A tryptophan stands out at this site, on a loop it shares with a histidine, a glycine and a proline. It belongs to the target, an MmcQ/YjbR family DNA-binding protein from Brevundimonas sp., which was paired here with a 73-residue helical minibinder. All structures and outcomes were computed, and none was checked by experiment.

Target sequence: MTRDQMFACALEQPGAEDSTLHGGRCVRVRGHWIVNDSREPDALALALDHATVAFLMETEPAAYFQTPHFHGWPAVLVRYGVADPGRLREQIEKAWARRATKAQRRARGMD

Starting binder: SYEDRSPAERLDQLNMVIALAADMISAPDIDAEQKRRARDPLRRLEELAAAVEDPAEREKAQRRLRELREQLQ

The two are predicted to dock like this:
């Protein structure tokens, strides 16, 4: 997946808004960022629960990582050109679902 | 790696992550567990901010982090 494809995937989600945060591109759902520019080369920040972050970094460390600034936050850096595109789409949907309304999740069968 | 970055690049990353953290902490639906879990990573950002060489940029980052710590109380 390219950088632009990753942002496009996030923006396809119901209620997703294209935005900025501290001079970087940001996709928000209900006011909360889900995908953001990271200042890391060839990587974007993805907002996910702590358990999912730990799992991705353990099982796919070539694609998912944290720098010291990110340690302990519910966010992971993803090398979008390395990550499997299908699995990355699933994680973007999961990031959306964390911020979506109950009705939005139910409409997708993610309740 | 992060440690191979210039001081300017590290400062830029610090300020980006402070902005991301501010967005998470200021969420109106943040709960007590999320606040508790934010304490240690916020302390890590405070330690990184204290190492910033430029006094003006150090003070700016430290002021932002104090505001975030106040929101966690």

That tryptophan, the target's W73, lay against both of the binder's contacting helices. Each trial changed the best design so far, called the template. Below, mutated residues are the binder's, and the partners they touched are the target's.

## Trial 1

M16L, V17F and M24W changed the first helix, where M16 had touched H22 and R39, V17 had met H69 and F70, and M24 had covered W33, W73 and P74. Predicted binding was worse than the template's. L16 added S38 and F17 reached W73, but W24 lost W33, and the binder's L20 left F70. Those losses may have outweighed the gains.

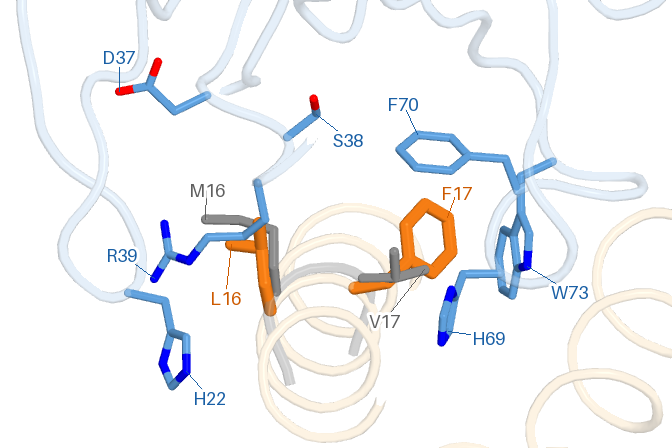
M16L and V17F near target H22, R39, F70 and W73, with old side chains gray, new ones orange and target residues blue. The close-ups each come from a single predicted structure, whose polar contacts are dashed; only those that persist from model to model count as bonds in the text.

## Trial 2

A27L, R37Y, L45K and L48H came next. A27 had grazed H32, R37 had hydrogen-bonded to H50, both leucines had touched H69, and L45 also W73. The predicted effect was strongly unfavorable. K45 and H48 hydrogen-bonded to H69, but position 45 lost W73 and Y37 merely rested on H50. New polar contacts apparently could not replace the lost packing.

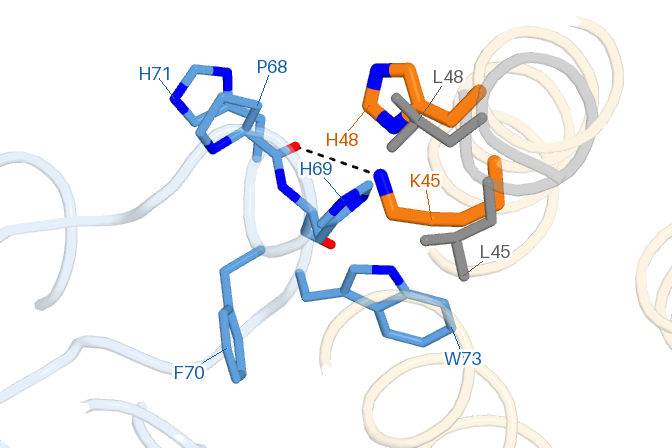
L45K and L48H beside target P68, H69 and W73.

## Trial 3

A19D and L20M accompanied M24W. A19 had touched H22, L20 had nestled among L21, W33, N36 and F70, and M24 had spanned W33, W73 and P74. Modelled engagement faded. D19 hydrogen-bonded to H22 and M20 kept leucine's partners, but W24 again gave up W33, a possible cost.

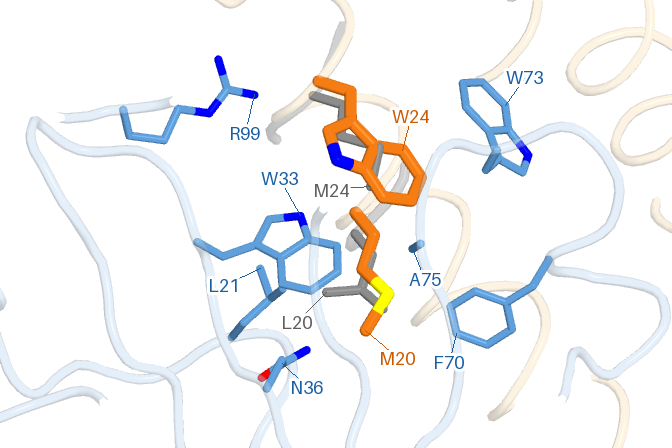
L20M and M24W with target L21, W33, F70 and W73.

## Trial 4

This trial combined N15E, V17F and Q34E. N15 had brushed H22, V17 had touched H69 and F70, and Q34 had no lasting partner. With these in place, predicted binding rose, and the variant became the template. E15 settled against H22, F17 extended to W73, and E34 hydrogen-bonded to H50. An aromatic ring plausibly suited the aromatic patch, though V17F had also featured in a losing set.

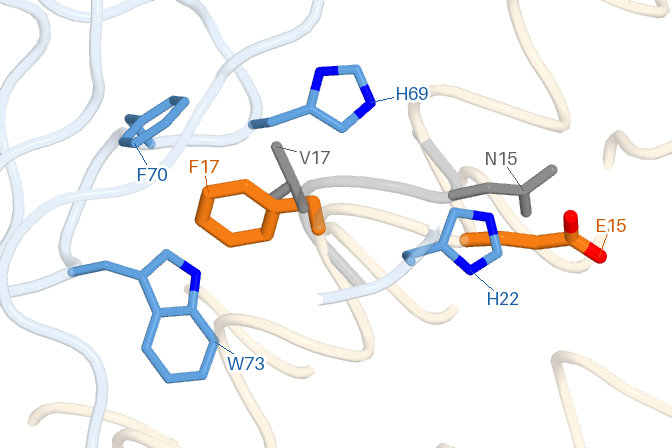
V17F and N15E with target H22, H69, F70 and W73.

## Trial 5

The mutations were D23Q, R37S, A38L and P41F. D23 had formed a salt bridge with R28 and hydrogen bonds to H32 and the W33 backbone. R37 had bonded to H50, while A38 and P41 had lain against W73. The variant was predicted to be far worse, with no reliable placement on the target. Losing the aspartate's charge or crowding W73 could have been responsible.

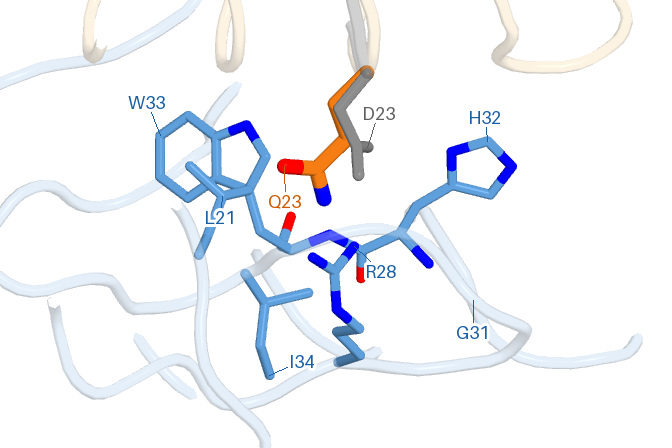
D23Q near target R28, H32 and W33, with the variant overlaid on the template's pose.

## Trial 6

A21R, E34D and L45F replaced two residues touching W73, A21 and L45, and shortened the acid bonded to H50. The computed effect was very unfavorable. R21 still met W73 and D34 gained packing on H50, W73 and P74, but F45 made no lasting contact. Arginine's charge and bulk may have fitted poorly beside the tryptophan.

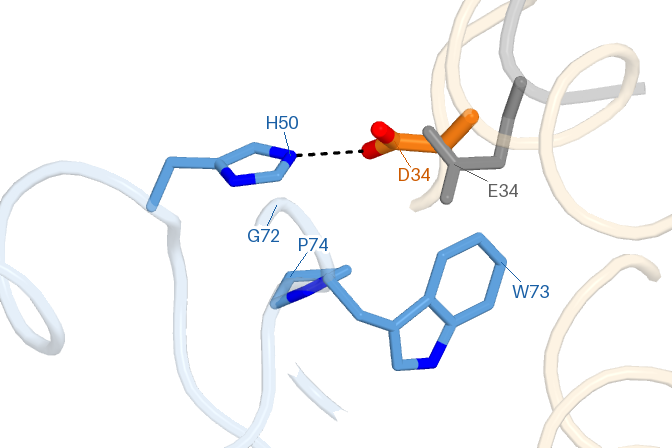
E34D near target H50, W73 and P74, with the old binder overlaid on the new pose.

## Trial 7

P28L, E34R and A38L altered contacts with H32, H50 and W73, respectively. Predicted engagement faded sharply. The binder adopted a different pose, with R34 salt-bridged to E90, L38 grazing R87 and L28 free of steady contact. Reversing a charge and adding bulk beside W73 may have disrupted the original fit.

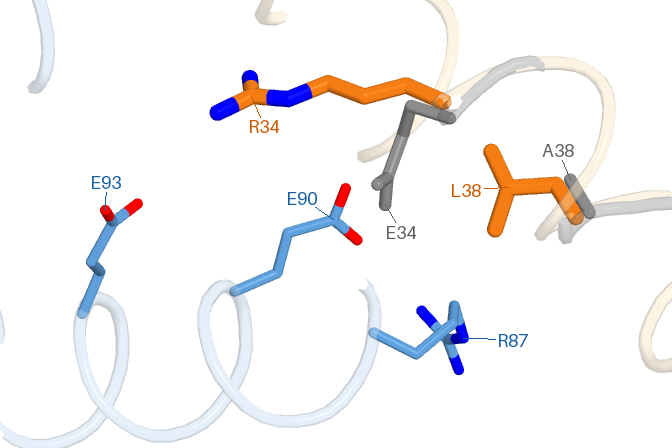
E34R and A38L near target R87 and E90, with the old binder overlaid on the new pose.

## Trial 8

E15F, F17Y, A19P and P41A followed. E15 had touched H22, F17 the H69, F70 and W73 patch, A19 had met L21, and P41 both G72 and W73. With this set, predicted binding fell steeply. F15 only skimmed H22, and Y17 lost W73. P19 kept L21, but proline cannot donate a backbone hydrogen bond and probably strained the helix.

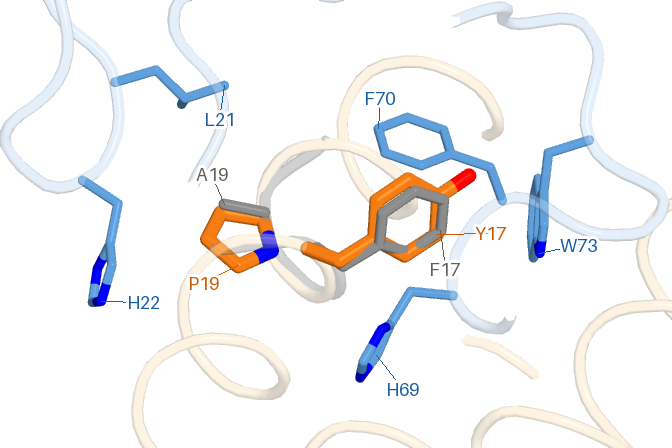
F17Y and A19P near target L21, H69, F70 and W73.

## Trial 9

R5F, D12S, Q13M and P41F were tried together. R5 and Q13 had bonded to E40, D12 had salt-bridged to R39, and P41 had touched G72 and W73. The prediction was far worse than the template's, and no dependable pose emerged. Removing two salt bridges may have contributed, as may P41F, shared with trial 5.

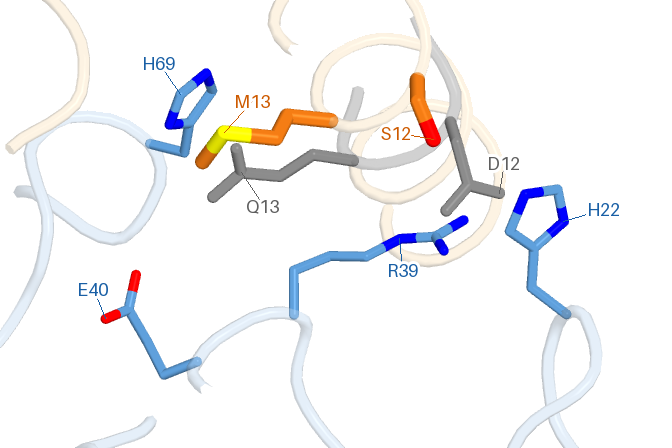
Q13M and D12S near target R39, E40 and H69.

## Trial 10

The set was A19Q, S26A, E34Q and L42M. A19 had touched L21, E34 had bonded to H50, and S26 and L42 had grazed H32 and W73, respectively. The predicted effect was severely unfavorable, leaving the pose uncertain. Neutralizing position 34 might have mattered, but the starting design had docked with glutamine there, so the cause remained unclear.

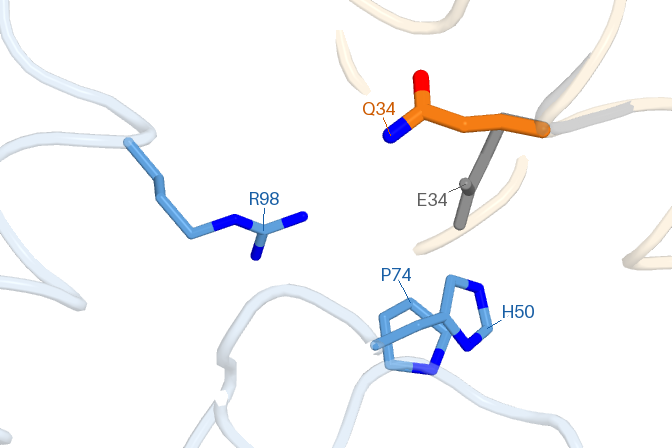
E34Q near target H50 and P74, with the variant overlaid on the template's pose.

## Trial 11

E15A, S26W, A27M and E34D changed a contact with H22, two slight contacts with H32, and the bond to H50. Modelled engagement weakened. M27 rested on H32 and R99, but D34 lost H50, and the binder's D23 lost its hydrogen bonds to H32 and W33. The added bulk perhaps disturbed that polar network.

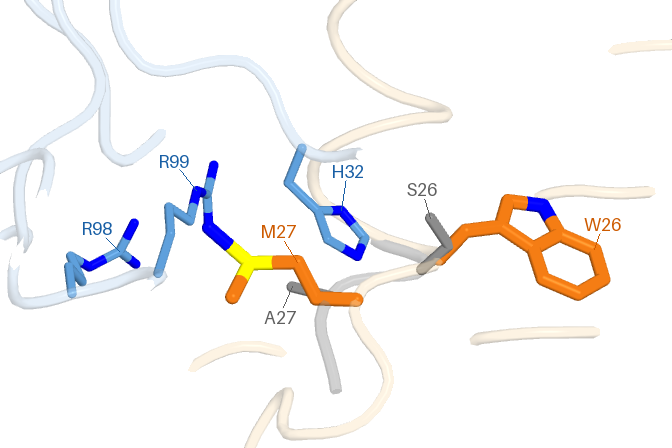
A27M and S26W near target H32 and R99.

## Trial 12

L14N, F17T, D29Y and R44H came together. L14 had grazed H69, F17 had spanned the aromatic patch, D29 had salt-bridged to R99, and R44 had bonded to the H71 backbone. With them in place, predicted binding dropped greatly. T17 retained only H69, Y29 merely leaned on R99, and H44 switched to the P68 backbone. Both lost aromatic packing and lost charge pairing likely counted.

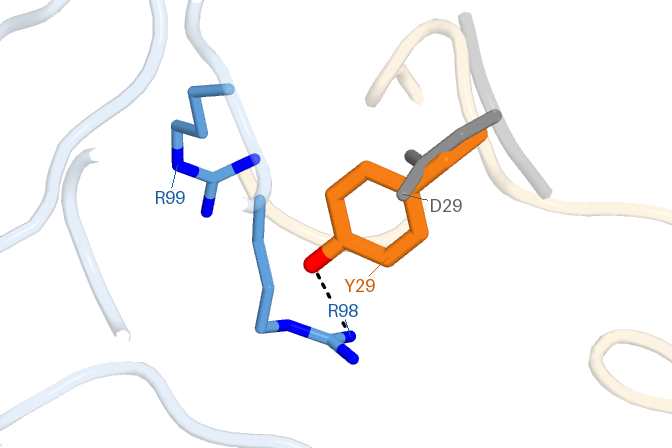
D29Y beside target R98 and R99.

## Trial 13

A19D and M24W returned, now with L48E. A19 had touched L21, M24 had covered W33, W73 and P74, and L48 had met H69. Predicted binding was better than the template's, so all three were carried forward. D19 and the binder's E15 hydrogen-bonded to H22, E48 did so to H69, and W24 lay on W73 and P74. Acids can accept hydrogen bonds from histidines, which plausibly helped. Since A19D and M24W had both been in trial 3's losing set, their companions seemed to matter.

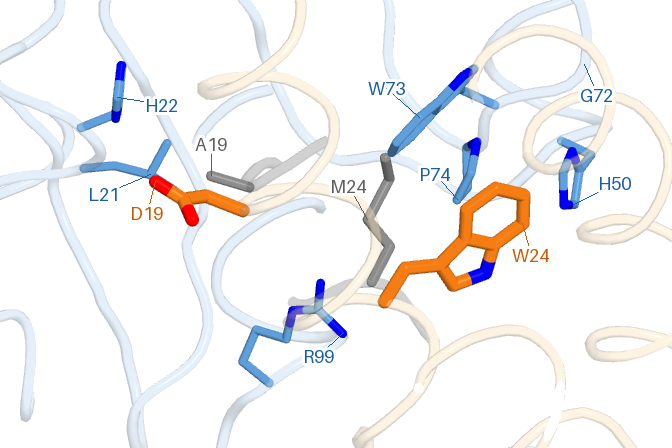
M24W and A19D with target H22, W73 and P74.

## Trial 14

The mutations were M16W, A21D and D23V. M16 had touched H22, S38 and R39, A21 had met W73, and D23 had bonded to R28, R99, H32 and W33. The computed effect was strongly unfavorable. W16 reached F70, but V23 kept only packing on W33, and D21 put a charge against W73. Dismantling the aspartate's network was a likely cost.

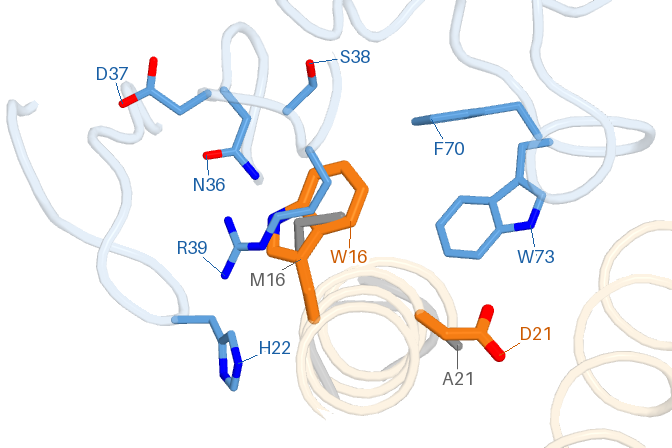
M16W and A21D near target H22, F70 and W73.

## Trial 15

D19N, A21R and R37H replaced a hydrogen bond partner of H22 and residues resting on W73 and H50, respectively. Predicted engagement declined. N19 kept its bond and R21 gained one to the H69 backbone, but H37 scarcely reached H50, and the binder's F17 lost W73. The long arginine may have displaced that ring.

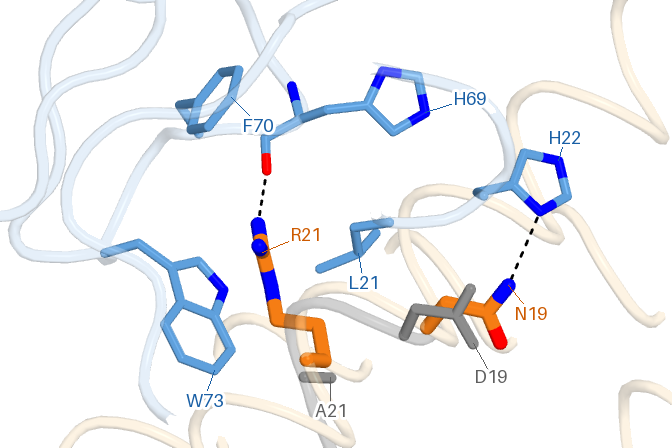
D19N and A21R near target H22, H69 and W73.

## Trial 16

F17K, D19L and E48Y changed the ring on the aromatic patch and the acids bonded to H22 and H69. With these substitutions, predicted binding fell sharply. K17 bonded to the H69 backbone but lost F70, while L19 and Y48 touched their histidines without hydrogen bonds. The chemistry seemed inverted, with charge on the aromatic patch and nonpolar bulk where acids had been.

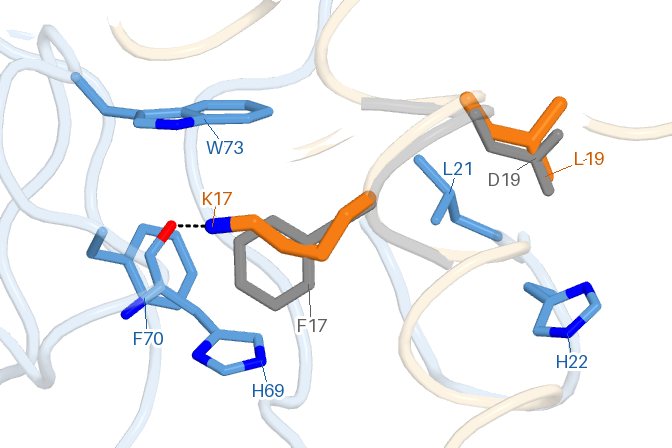
F17K and D19L near target H22, H69 and F70.

## Trial 17

This trial joined Q13L, M16L, L20M and A27E. Q13 had touched H69, M16 had met H22, S38 and R39, L20 had sat among L21, W33, F70 and W73, and A27 had grazed H32. The variant was predicted to bind better and became the template. L13 added R39, L16 exchanged S38 for L21, M20 kept leucine's partners, and E27 salt-bridged to R99, which the binder's D23 released. Broader packing and the new charge pair may have helped, although M16L and L20M had each appeared in losing sets.

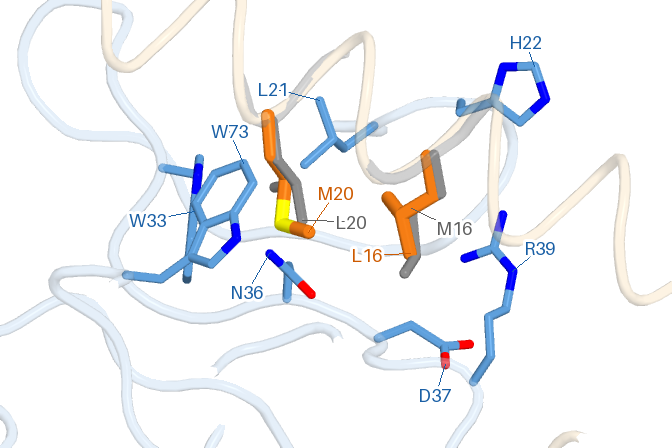
L20M and M16L among target L21, H22, W33 and W73.

## Trial 18

E15I, A21I, R37N and P41V followed. E15 had bonded to H22, R37 had rested on H50, A21 and P41 had touched W73, and P41 also G72. The predicted effect was unfavorable. N37 hydrogen-bonded to H50, but V41 lost G72, and both position 15 and the binder's D19 lost their bonds to H22, probably a poor exchange.

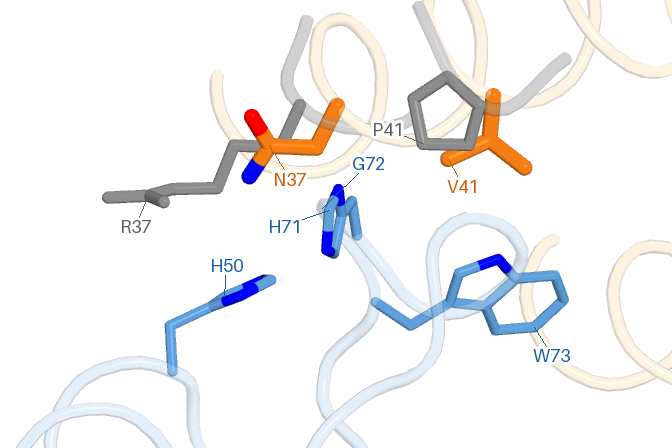
P41V and R37N near target H50, G72 and W73.

## What the predictions favor

The best design came from trial 17 and carried the mutations of trials 4, 13 and 17. It was predicted to bind far better than the start, with a confidently modelled interface.

Final binder: SYEDRSPAERLDLLELFIDMAADWISEPDIDAEEKRRARDPLRRLEEEAAAVEDPAEREKAQRRLRELREQLQ

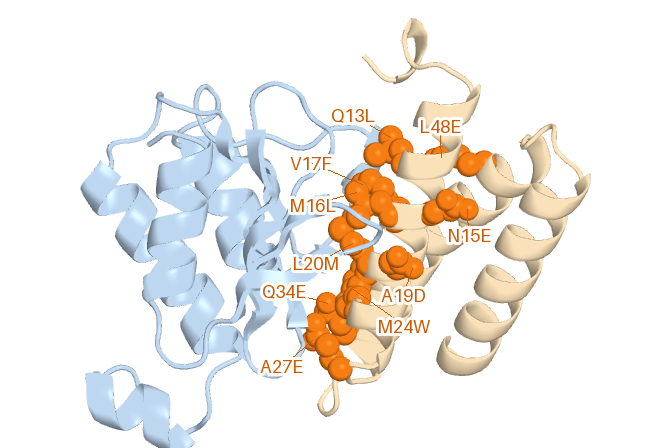
The final complex, with the target pale blue, the binder pale orange and side chains changed from the start as orange spheres.

Because mutations always came in groups, these preferences are inferences. The predictions favor a nonpolar center, with the binder's F17, M20 and W24 covering the target's W73 and, between them, L21, W33, F70 and P74. The binder's L13 and L16 extend this packing to the target's R39, while its compact A21 and P41 fit against W73.

Around that center they favor acids: the binder's E15 and D19 for the target's H22, D23 for H32, E34 for H50, E48 for H69, D12 for R39 and E27 for R99. The binder's arginines complete the rim, R5 pairing with the target's E40, R37 resting on H50 and R44 bonding to the H71 backbone.

They disfavor sets that add bulk or charge at binder positions 21, 38 or 41, replace F17 with something more polar, put proline at 19, or remove the acids at 23 and 34.